The difficulty with this site is that it asks for two things at once. Part of the surface is greasy, with small alanines, a methionine and a large tryptophan, and a binder gains there by burying nonpolar side chains. Threaded through it are charged residues, acidic and basic, that penalize a careless neighbor. A good binder has to cover the first kind without stranding the second. The target is a bacterial arsenate reductase, from a family of enzymes that convert arsenate to arsenite, and the binder is a nanobody, a single antibody domain that makes its contacts mostly through three loops, CDR1 to CDR3. Every structure and outcome here is computed, a model's own judgment of its interfaces, and nothing has been measured.

Target sequence: MTDRLYGIKNCDTVKKARKWLEAKGQQVTFVDFREQELSQDTLKAWVERIGWEAVLNKRSTSFRALDDADKQDIDSAKAISLMLANPTLIKRPVLTRGQDVMTGFKEADYQAWFGL

Starting nanobody: QVQLQESGGGLVQAGGSLRLSCAASGSISGIVYMGWYRQAPGKEREFVAAIFNGDSTNYADSVKGRFTISRDNAKNTVYLQMNSLKPEDTAVYYCAVSLGRSGALIYWGQGTQVTVSS

Computed backbone of the complex, before any changes:
Amino acid sequence: MTDRLYGIKNCDTVKKARKWLEAKGQQVTFVDFREQELSQDTLKAWVERIGWEAVLNKRSTSFRALDDADKQDIDSAKAISLMLANPTLIKRPVLTRGQDVMTGFKEADYQAWFGL
Amino acid sequence: QVQLQESGGGLVQAGGSLRLSCAASGSISGIVYMGWYRQAPGKEREFVAAIFNGDSTNYADSVKGRFTISRDNAKNTVYLQMNSLKPEDTAVYYCAVSLGRSGALIYWGQGTQVTVSS
Repeated sequence: MTDRLYGIKNCDTVKKARKWLEAKGQQVTFVDFREQELSQDTLKAWVERIGWEAVLNKRSTSFRALDDADKQDIDSAKAISLMLANPTLIKRPVLTRGQDVMTGFKEADYQAWFGL
Repeated sequence: QVQLQESGGGLVQAGGSLRLSCAASGSISGIVYMGWYRQAPGKEREFVAAIFNGDSTNYADSVKGRFTISRDNAKNTVYLQMNSLKPEDTAVYYCAVSLGRSGALIYWGQGTQVTVSS
């Protein structure tokens, strides 16, 4: 089963996660949001698994730059549309294995994910 | 707010078994995983077992084959069956719940003592 780490290569949180993975000898396939188009089906699966609030980064510069109408009354469908139009709105990193998905980097979460 | 109710700890002889439970309640939509960590005196907290929302499980090497994690989704409850217990399993066991929400912290239980006598 292949672990995938999605993000933007130069993002601080992504760098922290990659450093931790290297230090622990864990191999993942890195996927850069700016280099590969994320399919609607993949994004829908993430949202269905952990909820749109776990996937959409409302604290990002990209989100804050949205028109006020775009920021109101967000649900799963609207969050997916926003993130498809602009993948920089997706929380980074996203770690996946089969149907399992989680966003962000916290050491305890990664310990659980890798059995360490 | 998330509330975690742990139970099932205690004193047991080496080779024995215990079953831990942890029920999560409150604002718990979007669970990424539920699991168990432990901390022995003078040591750092260490991962024990987790069960993810996609039903995969993981275990620390030190407990593989002896411990089994399971859950009851209807009750938002996770269980840890601990068999073939050893004195080195002695620790405070903490339930953990990770939510996927932005800025979500790992929520920790108060801990339950497990003591394995030789």

Residues are counted straight along each chain, not by an antibody numbering scheme. In the starting model, the binder's Val32 and Tyr33 in CDR1 meet the target's Met102, Asp109 and Ala112. Phe52, Asn53, Gly54, Ser56 and Asn58 in CDR2 cover a stretch from the target's Arg49 and Asp100 to Trp113. Framework residues Tyr37 and Phe47 reach the target's last helix and tail, and Arg101 in CDR3 lies against the target's Glu53. Each step below changes the parent sequence, meaning the best design so far.

The first step is Ile31Leu, in CDR1. It is predicted to be advantageous, and it becomes the new parent sequence. Neither the old isoleucine nor the new leucine holds a steady contact with the target, so the contacts don't explain the gain. The two side chains are equally greasy and differ only in shape.

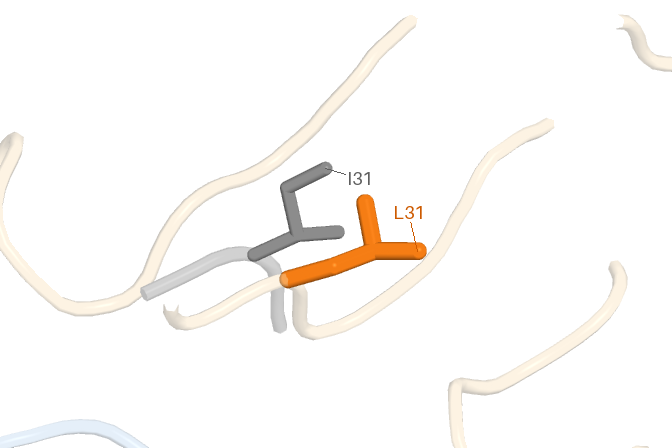
The Ile31Leu substitution in close-up, with the old side chain gray, the new one orange and the target blue; no target residue is close enough to be drawn. Here and below, any dashes link polar atoms that lie close in one sampled model; only those that persist from model to model count as bonds in the text.

Next comes Ser98Arg, at the start of CDR3. The prediction calls it badly damaging, and the parent sequence stays. Serine hydrogen-bonds to the target's Asp109; with arginine, the model finds no placement it trusts. An opposite charge facing Asp109 might sound attractive, but the likely problem is the sheer size of arginine where a small side chain had fitted.

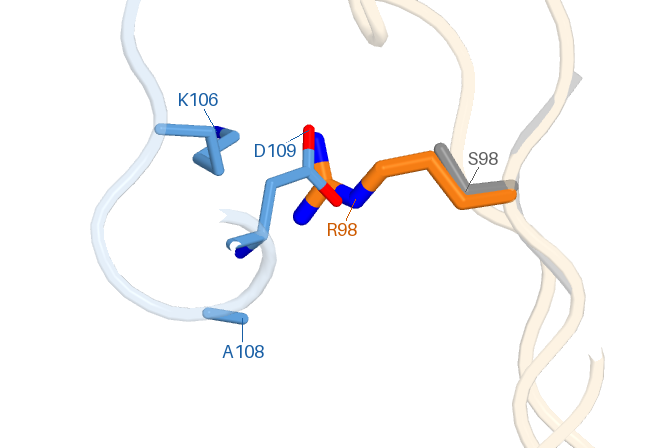
Ser98Arg laid onto the parent's pose, with the target's Lys106, Ala108 and Asp109.

The third step is Gly100Phe, further along CDR3. It falls far behind in the prediction and is dropped. The glycine only grazes the target's Ala54, and the phenylalanine version has no reliable pose at all. A large ring probably doesn't fit where there was no side chain before.

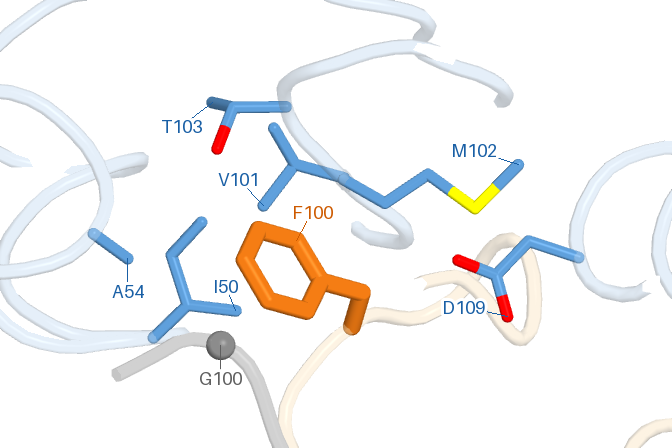
Gly100Phe laid onto the parent's pose, with the target's Ile50, Ala54, Val101, Met102, Thr103 and Asp109.

Now Ile106Arg, near the end of CDR3. The modelled interaction gets weaker, and the parent sequence is kept. What makes this instructive is that the contacts look richer: isoleucine only brushes the target's Ala108 and Asp109, while arginine packs against Ala108 and forms a salt bridge with Asp109. The new charge pair evidently doesn't repay its cost in the model, perhaps because a greasy side chain has been given up.

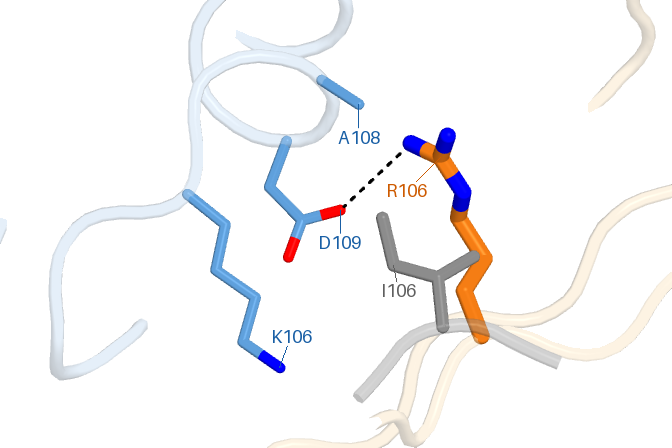
Ile106Arg with the target's Lys106, Ala108 and Asp109.

Tyr33Phe, in CDR1, removes a single hydroxyl group. It comes out ahead in the prediction, and phenylalanine enters the parent sequence. In the parent, tyrosine lies against the target's Asp109 and Ala112; phenylalanine keeps the contact with Ala112. A plausible reading is that the ring matters here and the polar group is dispensable, since a purely nonpolar ring suits an alanine.

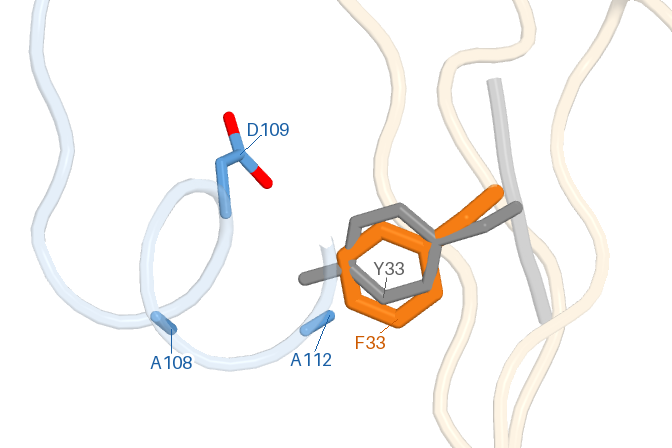
Tyr33Phe with the target's Ala108, Asp109 and Ala112.

Asn58Ser, in CDR2, is predicted to be severely damaging, so asparagine stays. Its side chain hydrogen-bonds to the target's backbone at Ala112 and Trp113. Serine is polar too, but shorter, and the model loses confidence in the whole arrangement. Presumably it cannot reach as far.

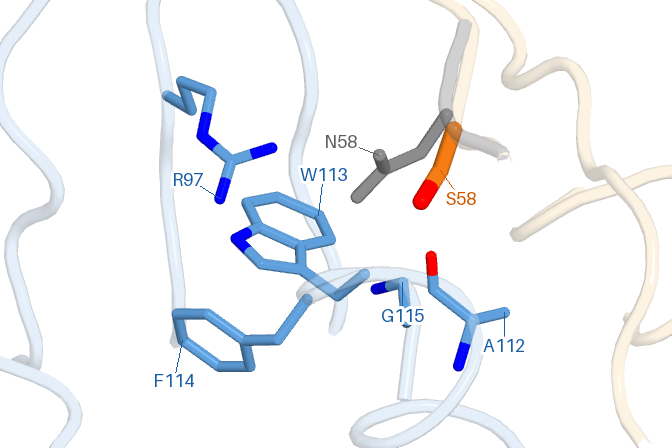
Asn58Ser laid onto the parent's pose, with the target's Arg97, Ala112, Trp113, Phe114 and Gly115.

With Ala104Val, in CDR3, the design comes out behind, and the parent sequence is unchanged. Residue 104 offers its own backbone to the target's Lys106 in a hydrogen bond, and that bond is still there with valine. The listed contacts therefore don't account for the loss.

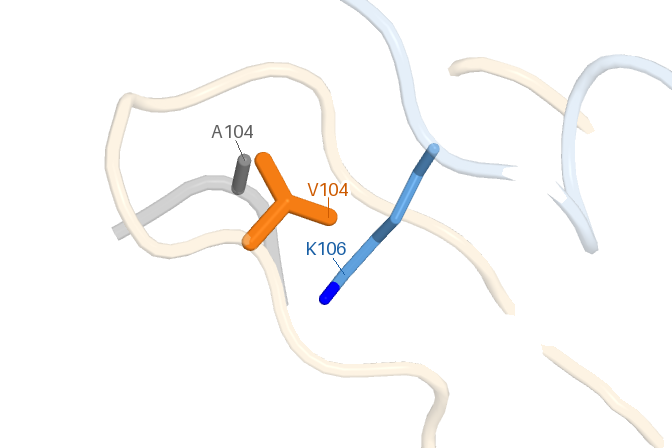
Ala104Val with the target's Lys106.

Phe52Gln, in CDR2, is a heavy loss by the model's reckoning and goes no further. Phenylalanine packs against the target's Asp100, Ala112 and Trp113. Glutamine leaves no dependable pose, most likely because a polar side chain is a poor partner for the alanine and tryptophan.

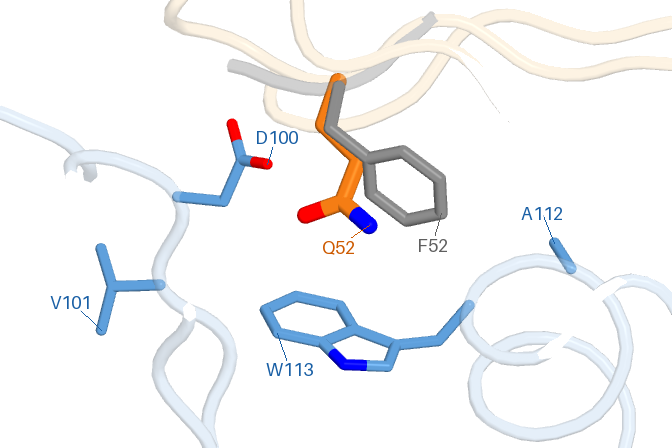
Phe52Gln laid onto the parent's pose, with the target's Asp100, Val101, Ala112 and Trp113.

The following step returns to CDR1 with Phe33Met. The modelled interaction becomes much weaker, and phenylalanine remains. Where the ring packs on the target's Ala112, methionine makes only glancing contact with Ala112 and Asp109. Both side chains are nonpolar, so greasiness alone doesn't seem to be enough; the flat aromatic ring may be what counts.

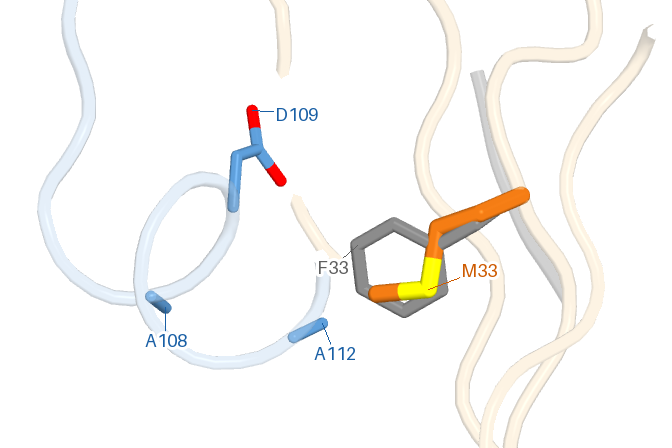
Phe33Met with the target's Ala108, Asp109 and Ala112.

Ser98Gly takes the CDR3 serine down to no side chain. It is predicted to be strongly damaging, and serine is retained. The hydrogen bond to the target's Asp109 has nothing left to make it, and no confident placement emerges. Set beside the arginine at this position, it suggests that the model wants something both small and polar here.

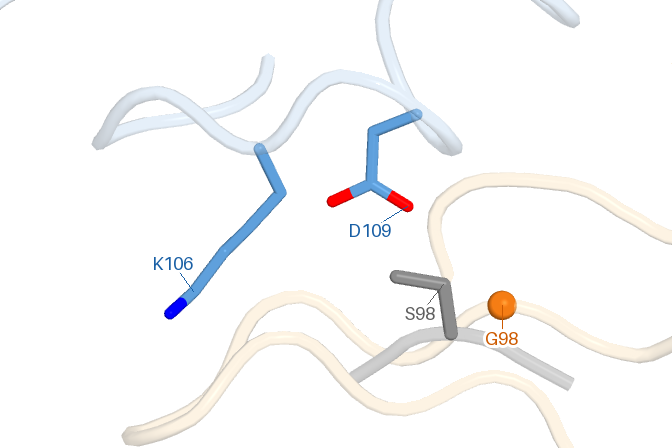
Ser98Gly with the target's Lys106 and Asp109.

In Gly30Phe, a ring is added at the edge of CDR1. It is tolerated, ranking about level with the parent, which is therefore left as it was. Glycine scarcely meets the target's Ile50, whereas phenylalanine packs on both Ile50 and Gly51. The extra contact is real in the model, yet it buys nothing there, a reminder that more surface touched is not the same as a better prediction.

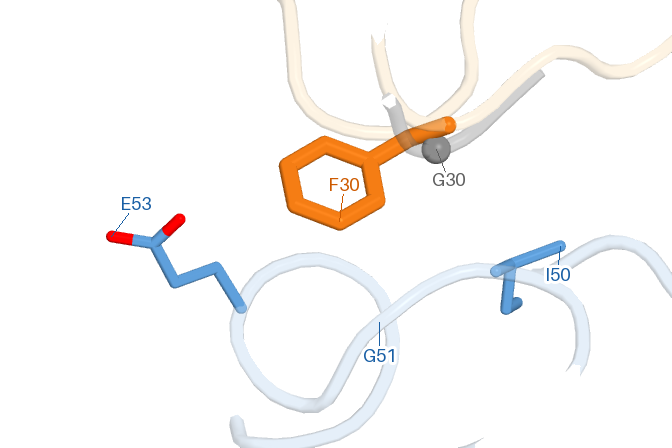
Gly30Phe with the target's Ile50, Gly51 and Glu53.

Phe52Thr goes back to the middle of CDR2. It lands far behind the parent sequence and is set aside. The packing on the target's Asp100, Ala112 and Trp113 gives way to a model without a settled pose. Threonine is both smaller than phenylalanine and more polar, and either could be to blame.

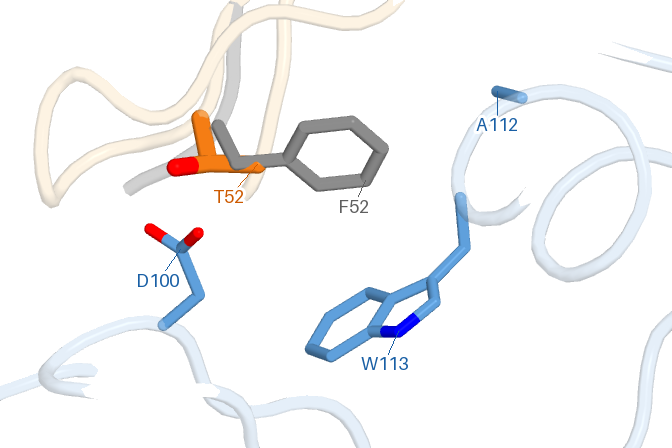
Phe52Thr laid onto the parent's pose, with the target's Asp100, Ala112 and Trp113.

Phe33Ile tries a branched, nonpolar side chain in CDR1. The prediction marks it as highly damaging, and phenylalanine holds its place. Isoleucine does pack, on the target's Asp109 and Ala112, so the contact list alone would not have foretold this. Like methionine, it lacks the aromatic ring, which fits the idea that the ring is what matters.

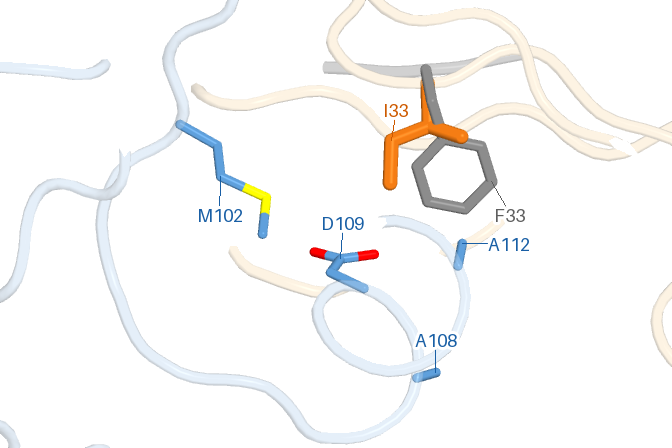
Phe33Ile with the target's Met102, Ala108, Asp109 and Ala112.

Phe52Leu, in CDR2, comes out ahead, and leucine joins the parent sequence. It packs on the same target residues as phenylalanine did: Asp100, Ala112 and Trp113. Elsewhere, Phe33 now also packs on the target's Ala108, Tyr37 hydrogen-bonds to Gln111, and Phe47 reaches Gln111, while a backbone hydrogen bond from the binder's Asp55 to the target's Asp100 disappears. Leucine is nonpolar, unlike glutamine and threonine, so this position appears to need greasy bulk but not a ring.

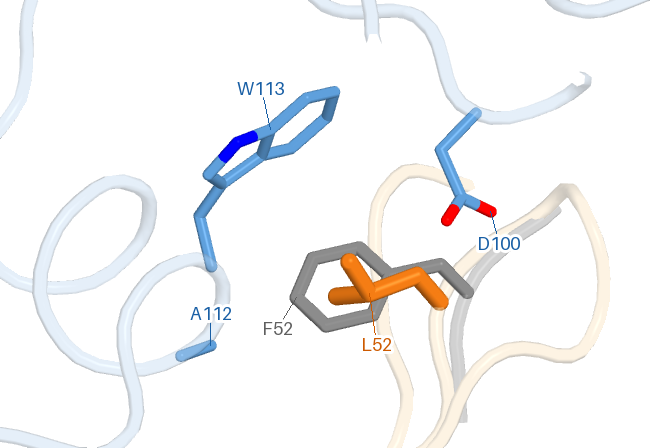
Phe52Leu with the target's Asp100, Ala112 and Trp113.

Gly100His puts a different ring into CDR3. The model scores it as a large setback, and glycine stays. The glycine grazes the target's Ala54 and Lys91; histidine leaves the pose uncertain. As with phenylalanine, the simplest inference is that a bulky side chain is unwelcome.

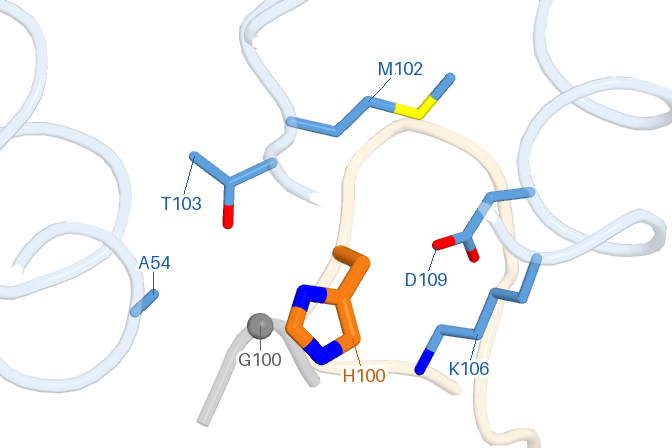
Gly100His laid onto the parent's pose, with the target's Ala54, Met102, Thr103, Lys106 and Asp109.

Ala104Glu introduces a negative charge close to the target's Lys106. Even so, it is predicted to be very damaging, and alanine is kept. Alanine has only a light touch on Lys106, and glutamate yields no trustworthy pose. Opposite charges might have been expected to help; whatever outweighs them, the contacts don't show it.

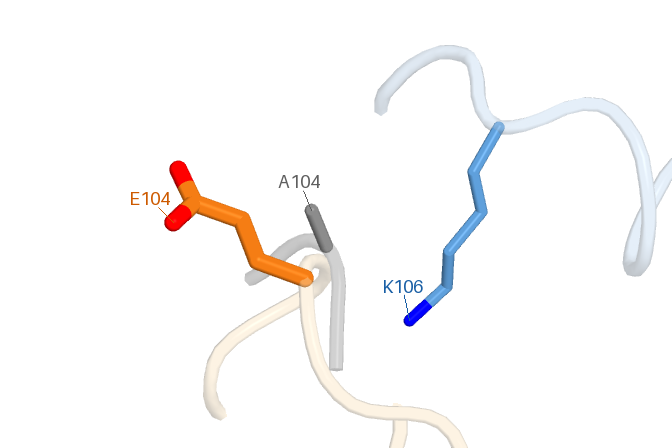
Ala104Glu laid onto the parent's pose, with the target's Lys106.

Asn53Ala trims a CDR2 side chain. The modelled interaction gets far weaker, and asparagine is preserved. It had packed on the target's Arg49 and hydrogen-bonded to the backbone of Val101; alanine just grazes Ala112. The binder also shifts in the model, and contacts made by Phe33, Tyr37 and Leu52 are lost with it. Losing the polar group may be what loosens this end of the interface.

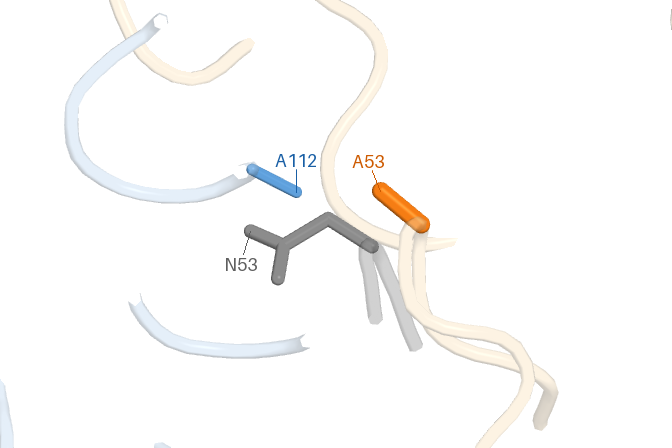
Asn53Ala, with the old binder laid onto the new pose, and the target's Ala112.

Val32Thr, in CDR1, swaps a nonpolar side chain for a polar one of similar size. It drops far behind in the prediction, and valine remains. Valine packs on the target's Met102 and Asp109; with threonine, the model can't commit to a pose. Because the sizes are so close, the added polarity beside methionine is the likeliest culprit.

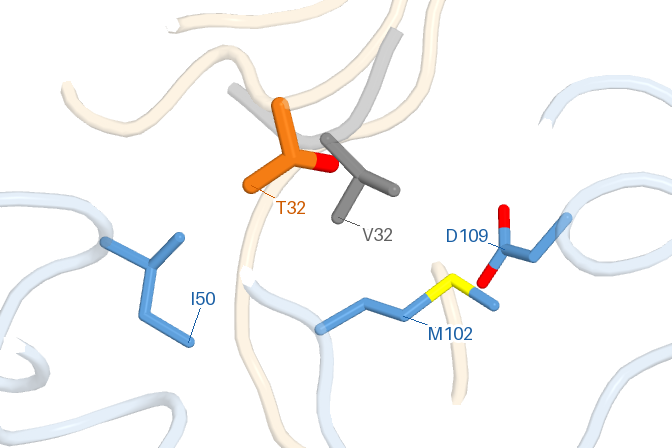
Val32Thr laid onto the parent's pose, with the target's Ile50, Met102 and Asp109.

Ile106Pro, late in CDR3, is predicted to be profoundly damaging, and isoleucine is left in place. It packs on the target's Lys106 and Ala108, and the proline version has no convincing pose. Proline stiffens the backbone, which may keep the loop from taking its shape.

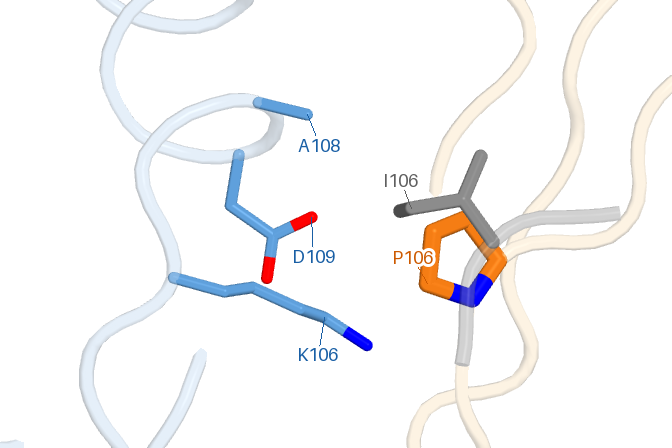
Ile106Pro laid onto the parent's pose, with the target's Lys106, Ala108 and Asp109.

The overall best is thus the parent sequence carrying Ile31Leu, Tyr33Phe and Phe52Leu. It is predicted to be far better than the starting nanobody, with a confidently modelled interface, though whether it binds in reality is unknown.

Final design: QVQLQESGGGLVQAGGSLRLSCAASGSISGLVFMGWYRQAPGKEREFVAAILNGDSTNYADSVKGRFTISRDNAKNTVYLQMNSLKPEDTAVYYCAVSLGRSGALIYWGQGTQVTVSS

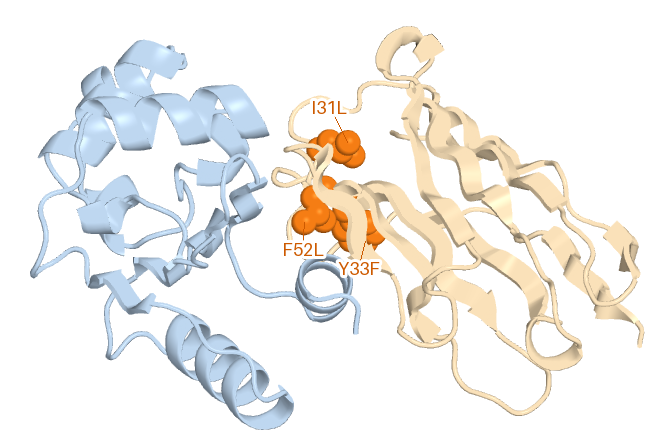
The whole final complex, target in pale blue and binder in pale orange, with the side chains that differ from the start shown as orange spheres.

So what does this target want from a binder? The predictions favor a greasy core made by CDR1 and CDR2. Position 33 calls for an aromatic ring over the target's Ala108 and Ala112, with phenylalanine ahead of tyrosine, and methionine and isoleucine both poor. Position 52 calls for a bulky nonpolar side chain against Ala112 and Trp113, leucine ahead of phenylalanine, and no polar replacement. Position 32 favors valine over threonine beside Met102.

Around that core sit polar side chains that the model won't easily trade: Asn53 for Arg49 and the backbone of Val101, Asn58 for the backbone of Ala112 and Trp113, and Ser98 for Asp109. In CDR3, the advice is mostly restraint. Keep position 100 as glycine and position 104 as alanine, and leave isoleucine at 106, where neither a charge nor a proline helps. Leucine at 31 is favored for reasons the contacts don't reveal. Above all, be wary of adding charge just because an opposite charge is near: arginine at 98 and 106 and glutamate at 104 all lose ground in the prediction.